# Substitutions in a minibinder against ribosomal protein bS18

The target was the bacterial small ribosomal subunit protein bS18.

Target sequence: MPVKSHSNVQTKQCYFCTANTKQIDYKDSEILRNFLNPQSKILPKRRTGLCATHQRMLSRSVKRARVMGFVPFTTR

Starting minibinder: PMSRRELMEYLAEALMRLLDELEEEGEDDEEEIEDIQQIGAEVIREMAEENLYNLSPEELEREFRRRFRRLVRRYRRRRRRRRNNQ

A model of the two together, with the target as the first chain:
């Protein structure tokens, strides 16, 4: 069976929807890093596969994580 | 008294609200927003090192906002000068 690329079933593609996440923990740097490129920049929604709601939450969580020292600021 | 982590978390939320307001106004470019975010993070780190744990949350946010606004104003003035001189 191919990878789950159902165009109409986004909950299977969105990591946080699948986990029933209500808030993203900015301290969880291992999880956040999965959504950053090598320069520590937040990947665009197309690349993350997240729904719009969770993409926004991710962005805020990464920014918080940068302030708190769990994720570096972008390089170059 | 508030722990260092709790103090930084509290001020980080204050910073996030300020950044949301700037993005809603739509006047700043992405590079400027990133620079302003880094300024805010540096202020928060400095305040955490100053052992301001005895201050109330309201006092902490007021002091953060005061330092942040001053530095952002200075940053924006320098950025405008470079554009005008270039």
């Amino acid at each position: 069976m191919p990878v789950k690329s159902h165009s109409n079933v986004q909950t299977k593609q969105c990591y946080f929807c699948t986990a029933n996440t209500k808030q993203i923990d900015y301290k969880d740097s291992e999880i956040l890093r999965n959504f950053l490129n090598p320069q520590s920049k937040i990947l665009p929604k197309r690349r993350t596969g997240l729904c719009a709601t969770h993409q926004r939450m991710l962005s805020r969580s990464v920014k918080r994580a940068r302030v708190m020292g769990f994720v570096p600021f972008t390089t170059r | 008294p508030m722990s260092r982590r709790e103090l930084m978390e509290y001020l980080a939320e204050a910073l996030m609200r300020l950044l949301d307001e700037l993005e809603e106004e739509g006047e700043d470019d992405e590079e400027e927003i990133e620079d302003i975010q880094q300024i805010g993070a540096e202020v928060i780190r400095e305040m955490a090192e100053e052992n301001l744990y005895n201050l109330s949350p309201e006092e902490l946010e007021r002091e953060f906002r005061r330092r942040f606004r001053r530095l952002v104003r200075r940053y924006r003035r320098r950025r405008r000068r470079r554009r005008n001189n270039q």

All structures and binding effects described here were computed, not measured.

## Step 1: R4E/R5E/D28E/F64Y

Binder R5, in helix 1, only grazed target K27, M68 and F70, while binder R4, D28 and F64 had no lasting target contact. According to the structural model, R4E/R5E/D28E/F64Y left binding essentially unaffected, so the starting sequence remained the working design. The new E5 formed a salt bridge with target K27, but an ion pair at the rim may gain little over contact with water.

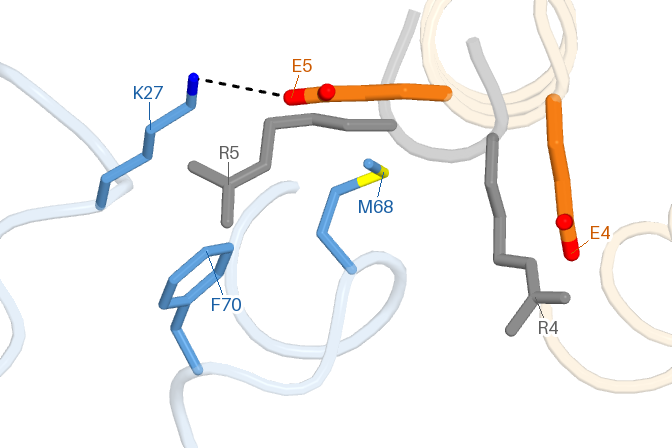
R5E and R4E beside target K27, M68 and F70, with old side chains gray, new ones orange and target residues blue. Each close-up shows one of several predicted models, with close polar atoms joined by dashes; the text counts only contacts that most of the models share.

## Step 2: M8K/R79L

Binder M8, in helix 1, rested against target M68, and R79, in helix 3, did not engage the target. The M8K/R79L change was predicted to be neutral for binding and was not kept. K8 still lay against target M68, probably because the hydrocarbon stretch of lysine can stand in for methionine.

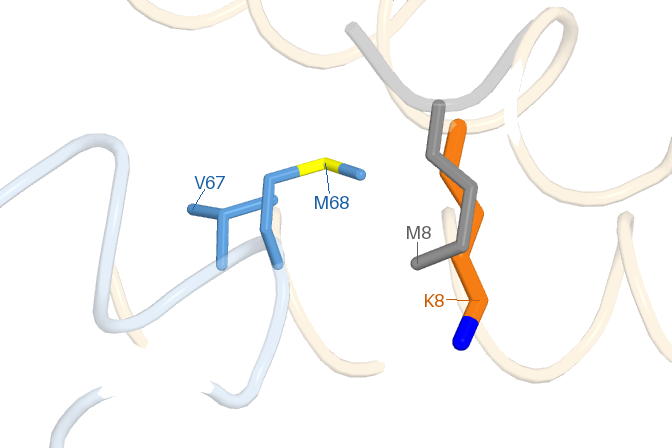
M8K beside target V67 and M68.

## Step 3: M8A/E9D/D20N/I44M

Binder M8 and E9 touched target M68, and E9 also lay against target Y26 and hydrogen-bonded to it. Binder D20 paired with target R60, and I44 met target V67. For this variant, predicted binding deteriorated sharply, and it was discarded. No reliable bound arrangement emerged. Shortening side chains and removing an acidic charge may together have cost too much.

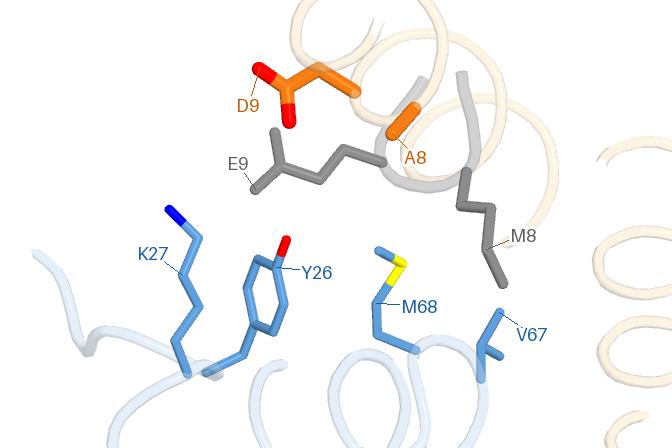
E9D and M8A, overlaid on the working design's pose, near target Y26, K27, V67 and M68.

## Step 4: R5E/M8Y/E9W/A41W

Binder R5 sat at the rim, M8 and E9 met target M68, and E9 bonded to target Y26. In helix 2, A41 nestled against target V67 and F73. According to the structural model, these substitutions greatly decreased binding, and they were dropped. The binder could not be placed with confidence. Since R5E was tolerated in step 1, crowding by the aromatic rings seemed the likelier cause.

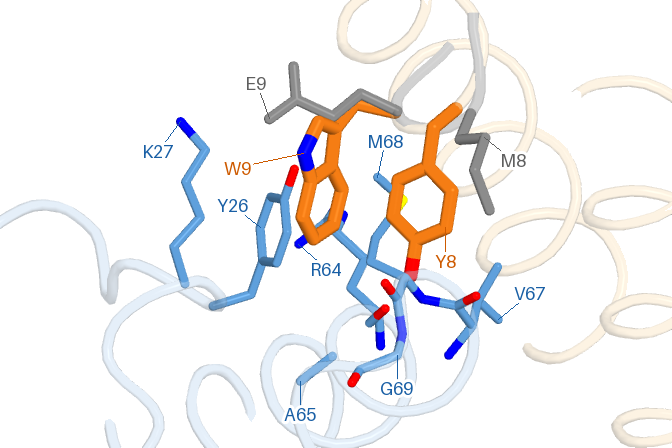
E9W and M8Y, overlaid on the working design's pose, near target Y26, R64, V67 and M68.

## Step 5: A12E/L15F/Q38M/I44R

Binder A12 and I44 touched target V67, which L15 just brushed, and binder Q38 leaned on target F73. The change was predicted to hurt binding badly and was rejected. The modelled complex was too uncertain to reveal contacts, but placing charges beside a nonpolar valine plausibly carried a high cost in lost hydration.

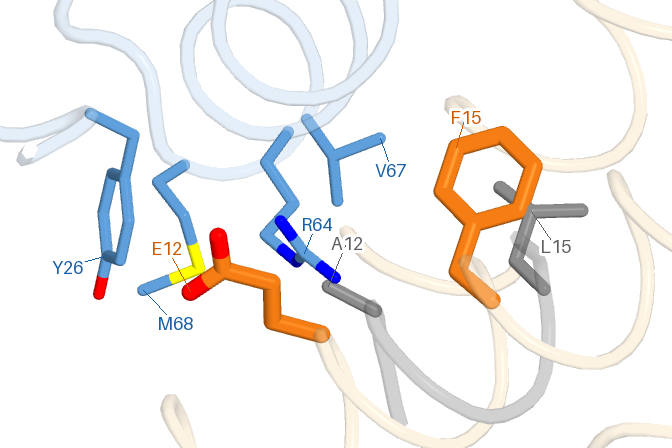
A12E and L15F, overlaid on the working design's pose, near target Y26, R64, V67 and M68.

## Step 6: D28E/L55D

D28 and L55 lay in binder loops, without steady contact with the target. For the D28E/L55D variant, predicted binding persisted about unchanged, and the working design stayed as it was. Neither new residue engaged the target, which probably explained the lack of effect.

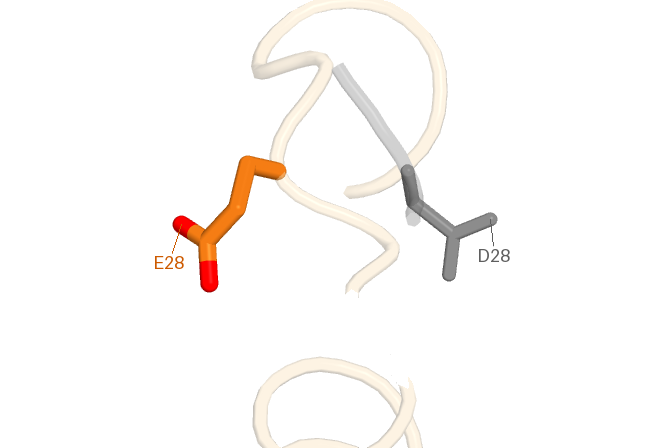
D28E, with the old binder overlaid on the new pose and no target residue near enough to draw.

## Step 7: Q38R/I44M

In binder helix 2, Q38 touched target F73 and I44 touched target V67. According to the structural model, Q38R/I44M increased binding, and it became the working design.

R38 kept the F73 contact and hydrogen-bonded to the backbone of target T74, despite the like charge of target R76 nearby. M44 stayed on V67. Elsewhere, binder A12 gained contact with target M68, L15 settled against target V67, and E34 bonded to the target T74 backbone, while E9 left M68. Arginine's reach and a subtly altered fit may both have helped, though neither substitution was tested alone.

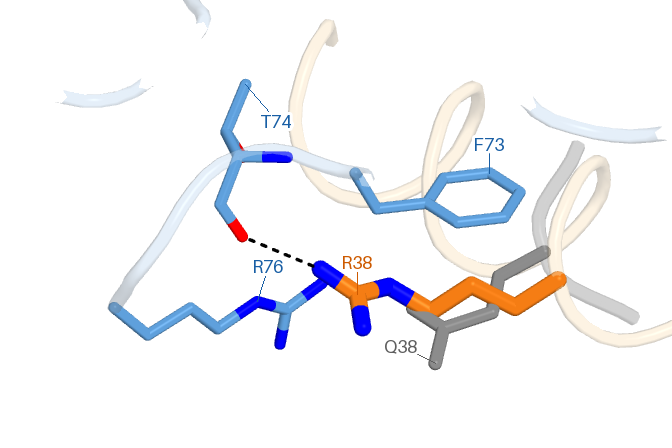
Q38R beside target F73, T74 and R76.

## Step 8: M8K/R74E

Binder M8 still touched target M68, whereas binder R74, in helix 3, had no stable target partner. The M8K/R74E change was predicted to hurt binding and was not kept. K8 preserved the M68 contact, so the contacts did not explain the loss. The tolerance of M8K in step 2 pointed tentatively to an indirect effect of R74E.

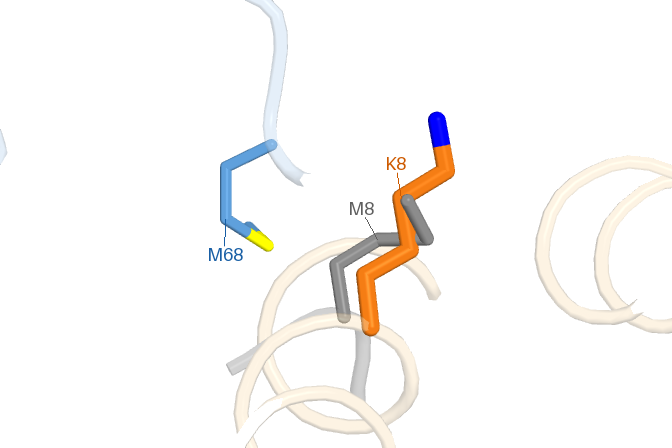
M8K beside target M68.

## Step 9: Y10F/E13D/Q37A/R79L

Binder E13, in helix 1, formed a salt bridge with target R64, and Q37, in helix 2, lay against target K63 and F73. Binder Y10 and R79 made no persistent target contact. For this variant, predicted binding improved greatly, and all four substitutions entered the working design.

D13 retained the salt bridge, A37 touched only F73, and F10 and L79 stayed out of contact. A shorter acid may lose less freedom on pairing, and alanine may let the helix sit more comfortably against the aromatic ring. The contacts alone did not account for the gain, and no single substitution could be credited.

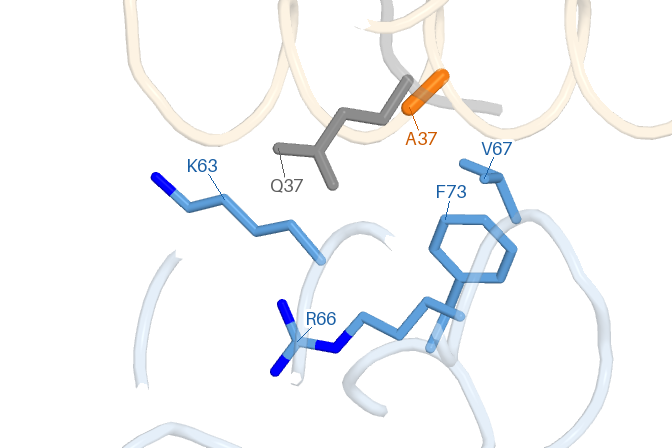
Q37A beside target K63, R66, V67 and F73.

## Step 10: A12K/L15F/E31D/E34K

Binder A12 and L15 touched target M68 and V67 respectively, and E31 skimmed target R76. Binder E34 formed a salt bridge with target R66, lay against target F73 and T74, and hydrogen-bonded to the latter's backbone and side chain. According to the structural model, these substitutions decreased binding severely, and they were discarded. No dependable complex was found. Among the possible causes, E34K set a positive charge where an acid had complemented arginine.

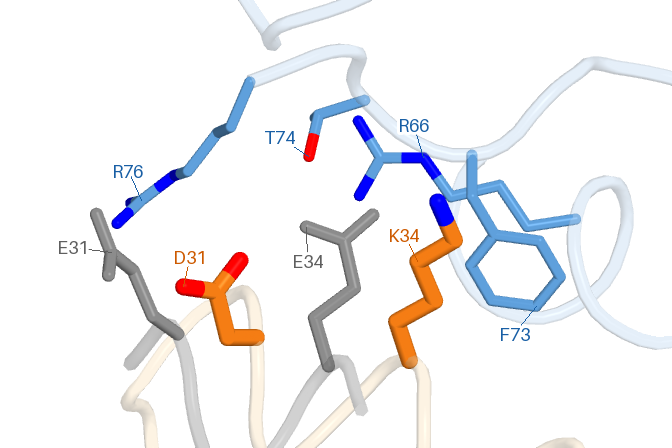
E34K and E31D near target R66, F73, T74 and R76.

## Step 11: M8K/A14I

In binder helix 1, M8 contacted target M68, while A14 had no regular target contact. The M8K/A14I change was computed to be neutral for binding and was not carried forward. K8 again reached M68, and I14 added no contact. This supported the inference that lysine at position 8 was not the main problem in step 8.

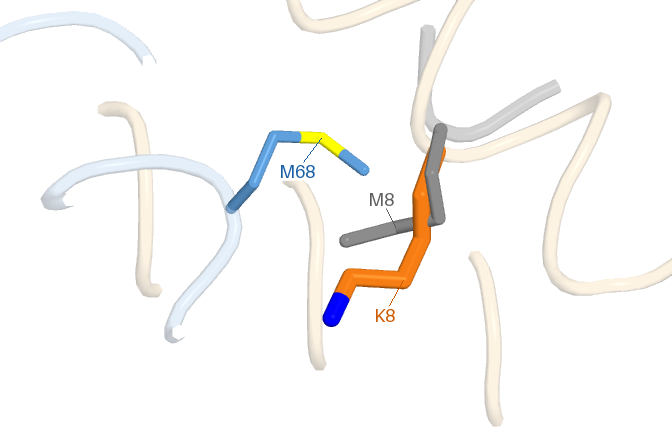
M8K next to target M68.

## Step 12: D35W/R38W

In binder helix 2, D35 formed a salt bridge with target R76, and R38 engaged target F73 and the T74 backbone. For the D35W/R38W variant, predicted binding deteriorated greatly, and the working design was retained. W35 had no steady partner, while W38 touched F73 without the hydrogen bond. Aromatic bulk apparently could not replace the lost polar interactions.

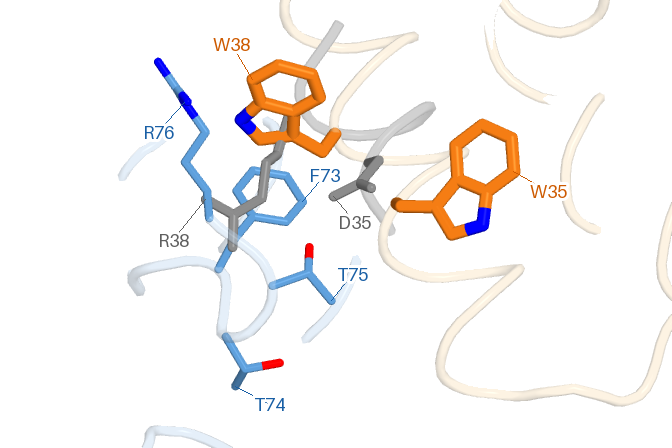
R38W and D35W near target F73, T74, T75 and R76.

## Step 13: E34Y/R38P

Binder E34 and R38 both met target F73 and bonded to target T74, with E34 also pairing with target R66. According to the structural model, E34Y/R38P strongly decreased binding, and it was rejected.

Y34 merely rested on T74, and P38 on F73. Binder A12 also lost target M68, and the salt bridges from binder D20 and E23 to target R60 and K63 disappeared. Proline interrupts helical hydrogen bonding, so distortion may have compounded the loss of polar anchors and shifted the binder.

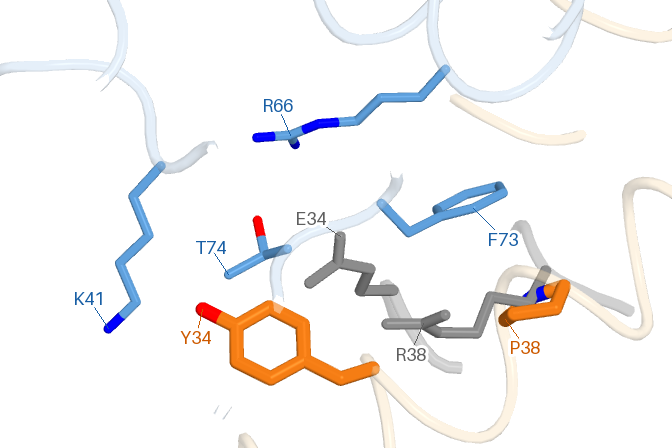
E34Y and R38P near target K41, R66, F73 and T74.

## Step 14: A12L/D13W

Binder A12 touched target M68, and neighboring D13 paired with target R64. The A12L/D13W change was predicted to hurt binding and was dropped. L12 spread across target Y26, R64, V67 and M68, but W13 held no contact, and binder E9 lost its hydrogen bond to Y26. The broader packing seemingly did not repay those polar losses.

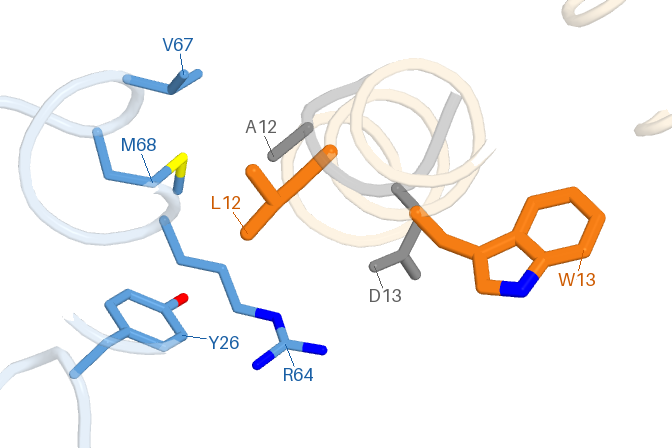
A12L and D13W near target Y26, R64, V67 and M68.

## Step 15: D13Y/R38H

Binder D13 supplied the salt bridge to target R64, while R38 lay along target F73 and bonded to the target T74 backbone. For the D13Y/R38H variant, modelled binding deteriorated steeply, so neither substitution was kept. Y13 disengaged, and H38 retained only the F73 contact. Tyrosine lacks the negative charge, and histidine was probably too short to reach the backbone.

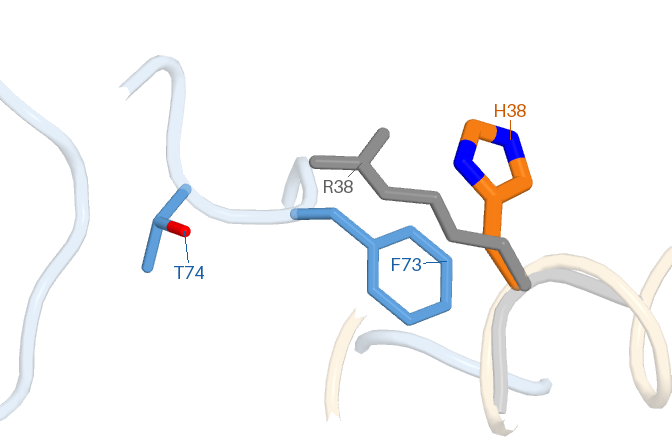
R38H beside target F73 and T74.

## Step 16: A12W/L15M/E34T/A37I

Binder A12, L15 and A37 touched target M68, V67 and F73 respectively, and binder E34 held target R66, F73 and T74. According to the structural model, these substitutions greatly decreased binding, and they were set aside. The binder's placement was uncertain. Enlarging both alanines may have pushed the helices off the target, while threonine could not supply a salt bridge.

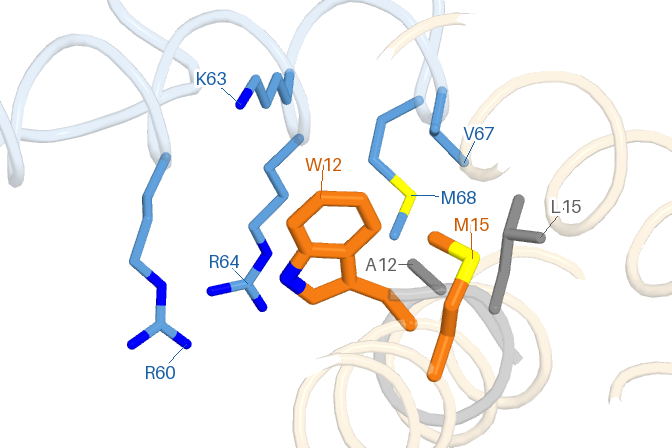
A12W and L15M near target R60, K63, R64, V67 and M68.

## Step 17: D13W/E34Y/A37Y/R38I

Binder D13 and E34 paired with target R64 and R66. Binder E34, A37 and R38 gathered around target F73, with E34 and R38 bonding to target T74. The change was predicted to hurt binding severely and was not adopted. No trustworthy bound structure resulted, plausibly because charged anchors were removed while a large ring crowded position 37.

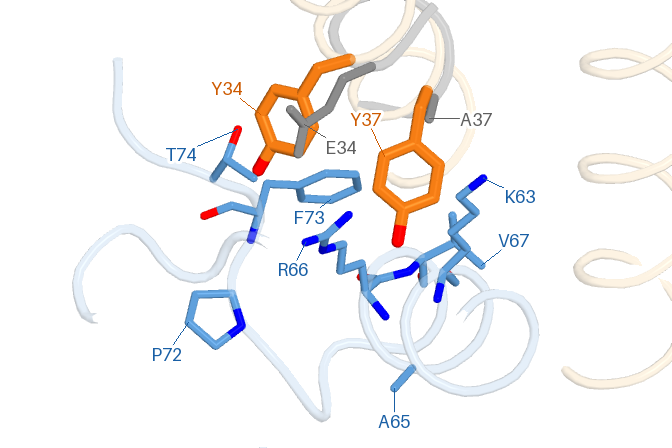
E34Y and A37Y, overlaid on the working design's pose, near target K63, R66, V67, F73 and T74.

## Step 18: A12Y/M16F/D20R/A41M

Binder A12 met target M68, M16 lay along target R60, K63 and R64, D20 paired with target R60, and A41 touched target V67 and F73. For this variant, computed binding deteriorated sharply, and the working design stood. The complex could not be modelled reliably. R20 may have repelled target R60, and the other, larger side chains may have spoiled a close fit.

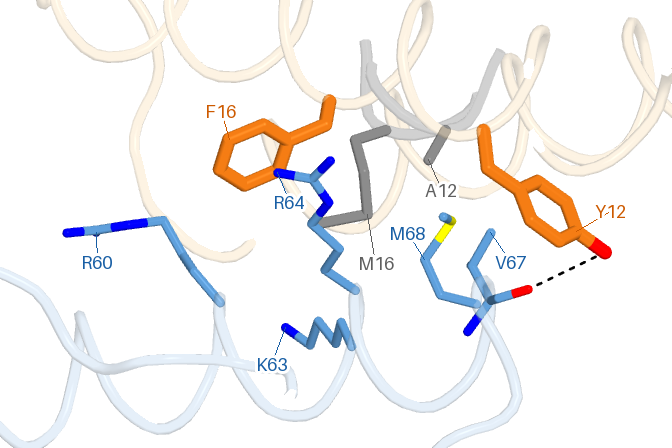
A12Y and M16F near target R60, K63, R64, V67 and M68.

## The final design: Y10F/E13D/Q37A/Q38R/I44M/R79L

The best design combined the substitutions of steps 7 and 9. Its interface was modelled with confidence, and its predicted binding was far better than that of the start.

Final sequence: PMSRRELMEFLADALMRLLDELEEEGEDDEEEIEDIARIGAEVMREMAEENLYNLSPEELEREFRRRFRRLVRRYRRRLRRRRNNQ

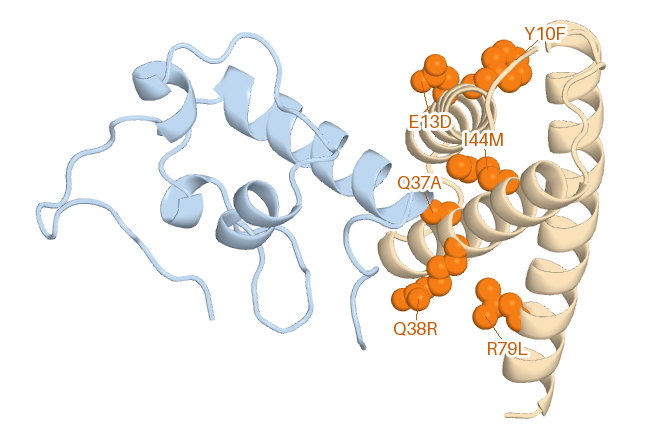
The whole final complex, with the target pale blue, the binder pale orange and side chains that differ from the start as orange spheres.

## What bS18 wants from a binder

The predictions favored a close nonpolar fit over target V67, M68 and F73. Binder M8, L15 and M44 supplied flexible hydrophobic surface, with lysine also tolerated at position 8, and A12, A37 and A41 kept the contact face compact. Every variant that enlarged one of these alanines fared worse, although each carried other substitutions too.

Around that center, the predictions favored acids facing the target's basic residues: binder D13 with target R64, D20 with R60, E23 with K63, E34 with R66 and D35 with R76. Binder M16 lay along target R60, K63 and R64. Hydrogen bonds ran from binder E9 to target Y26, and from binder E34 and the long side chain of R38 to target T74.

The models disfavored variants that traded these polar anchors for aromatic rings, reversed the interface acids' charges, put charge or bulk at position 12, or introduced proline into helix 2. Changes confined to the loops, or an added salt bridge at the rim, brought no predicted gain.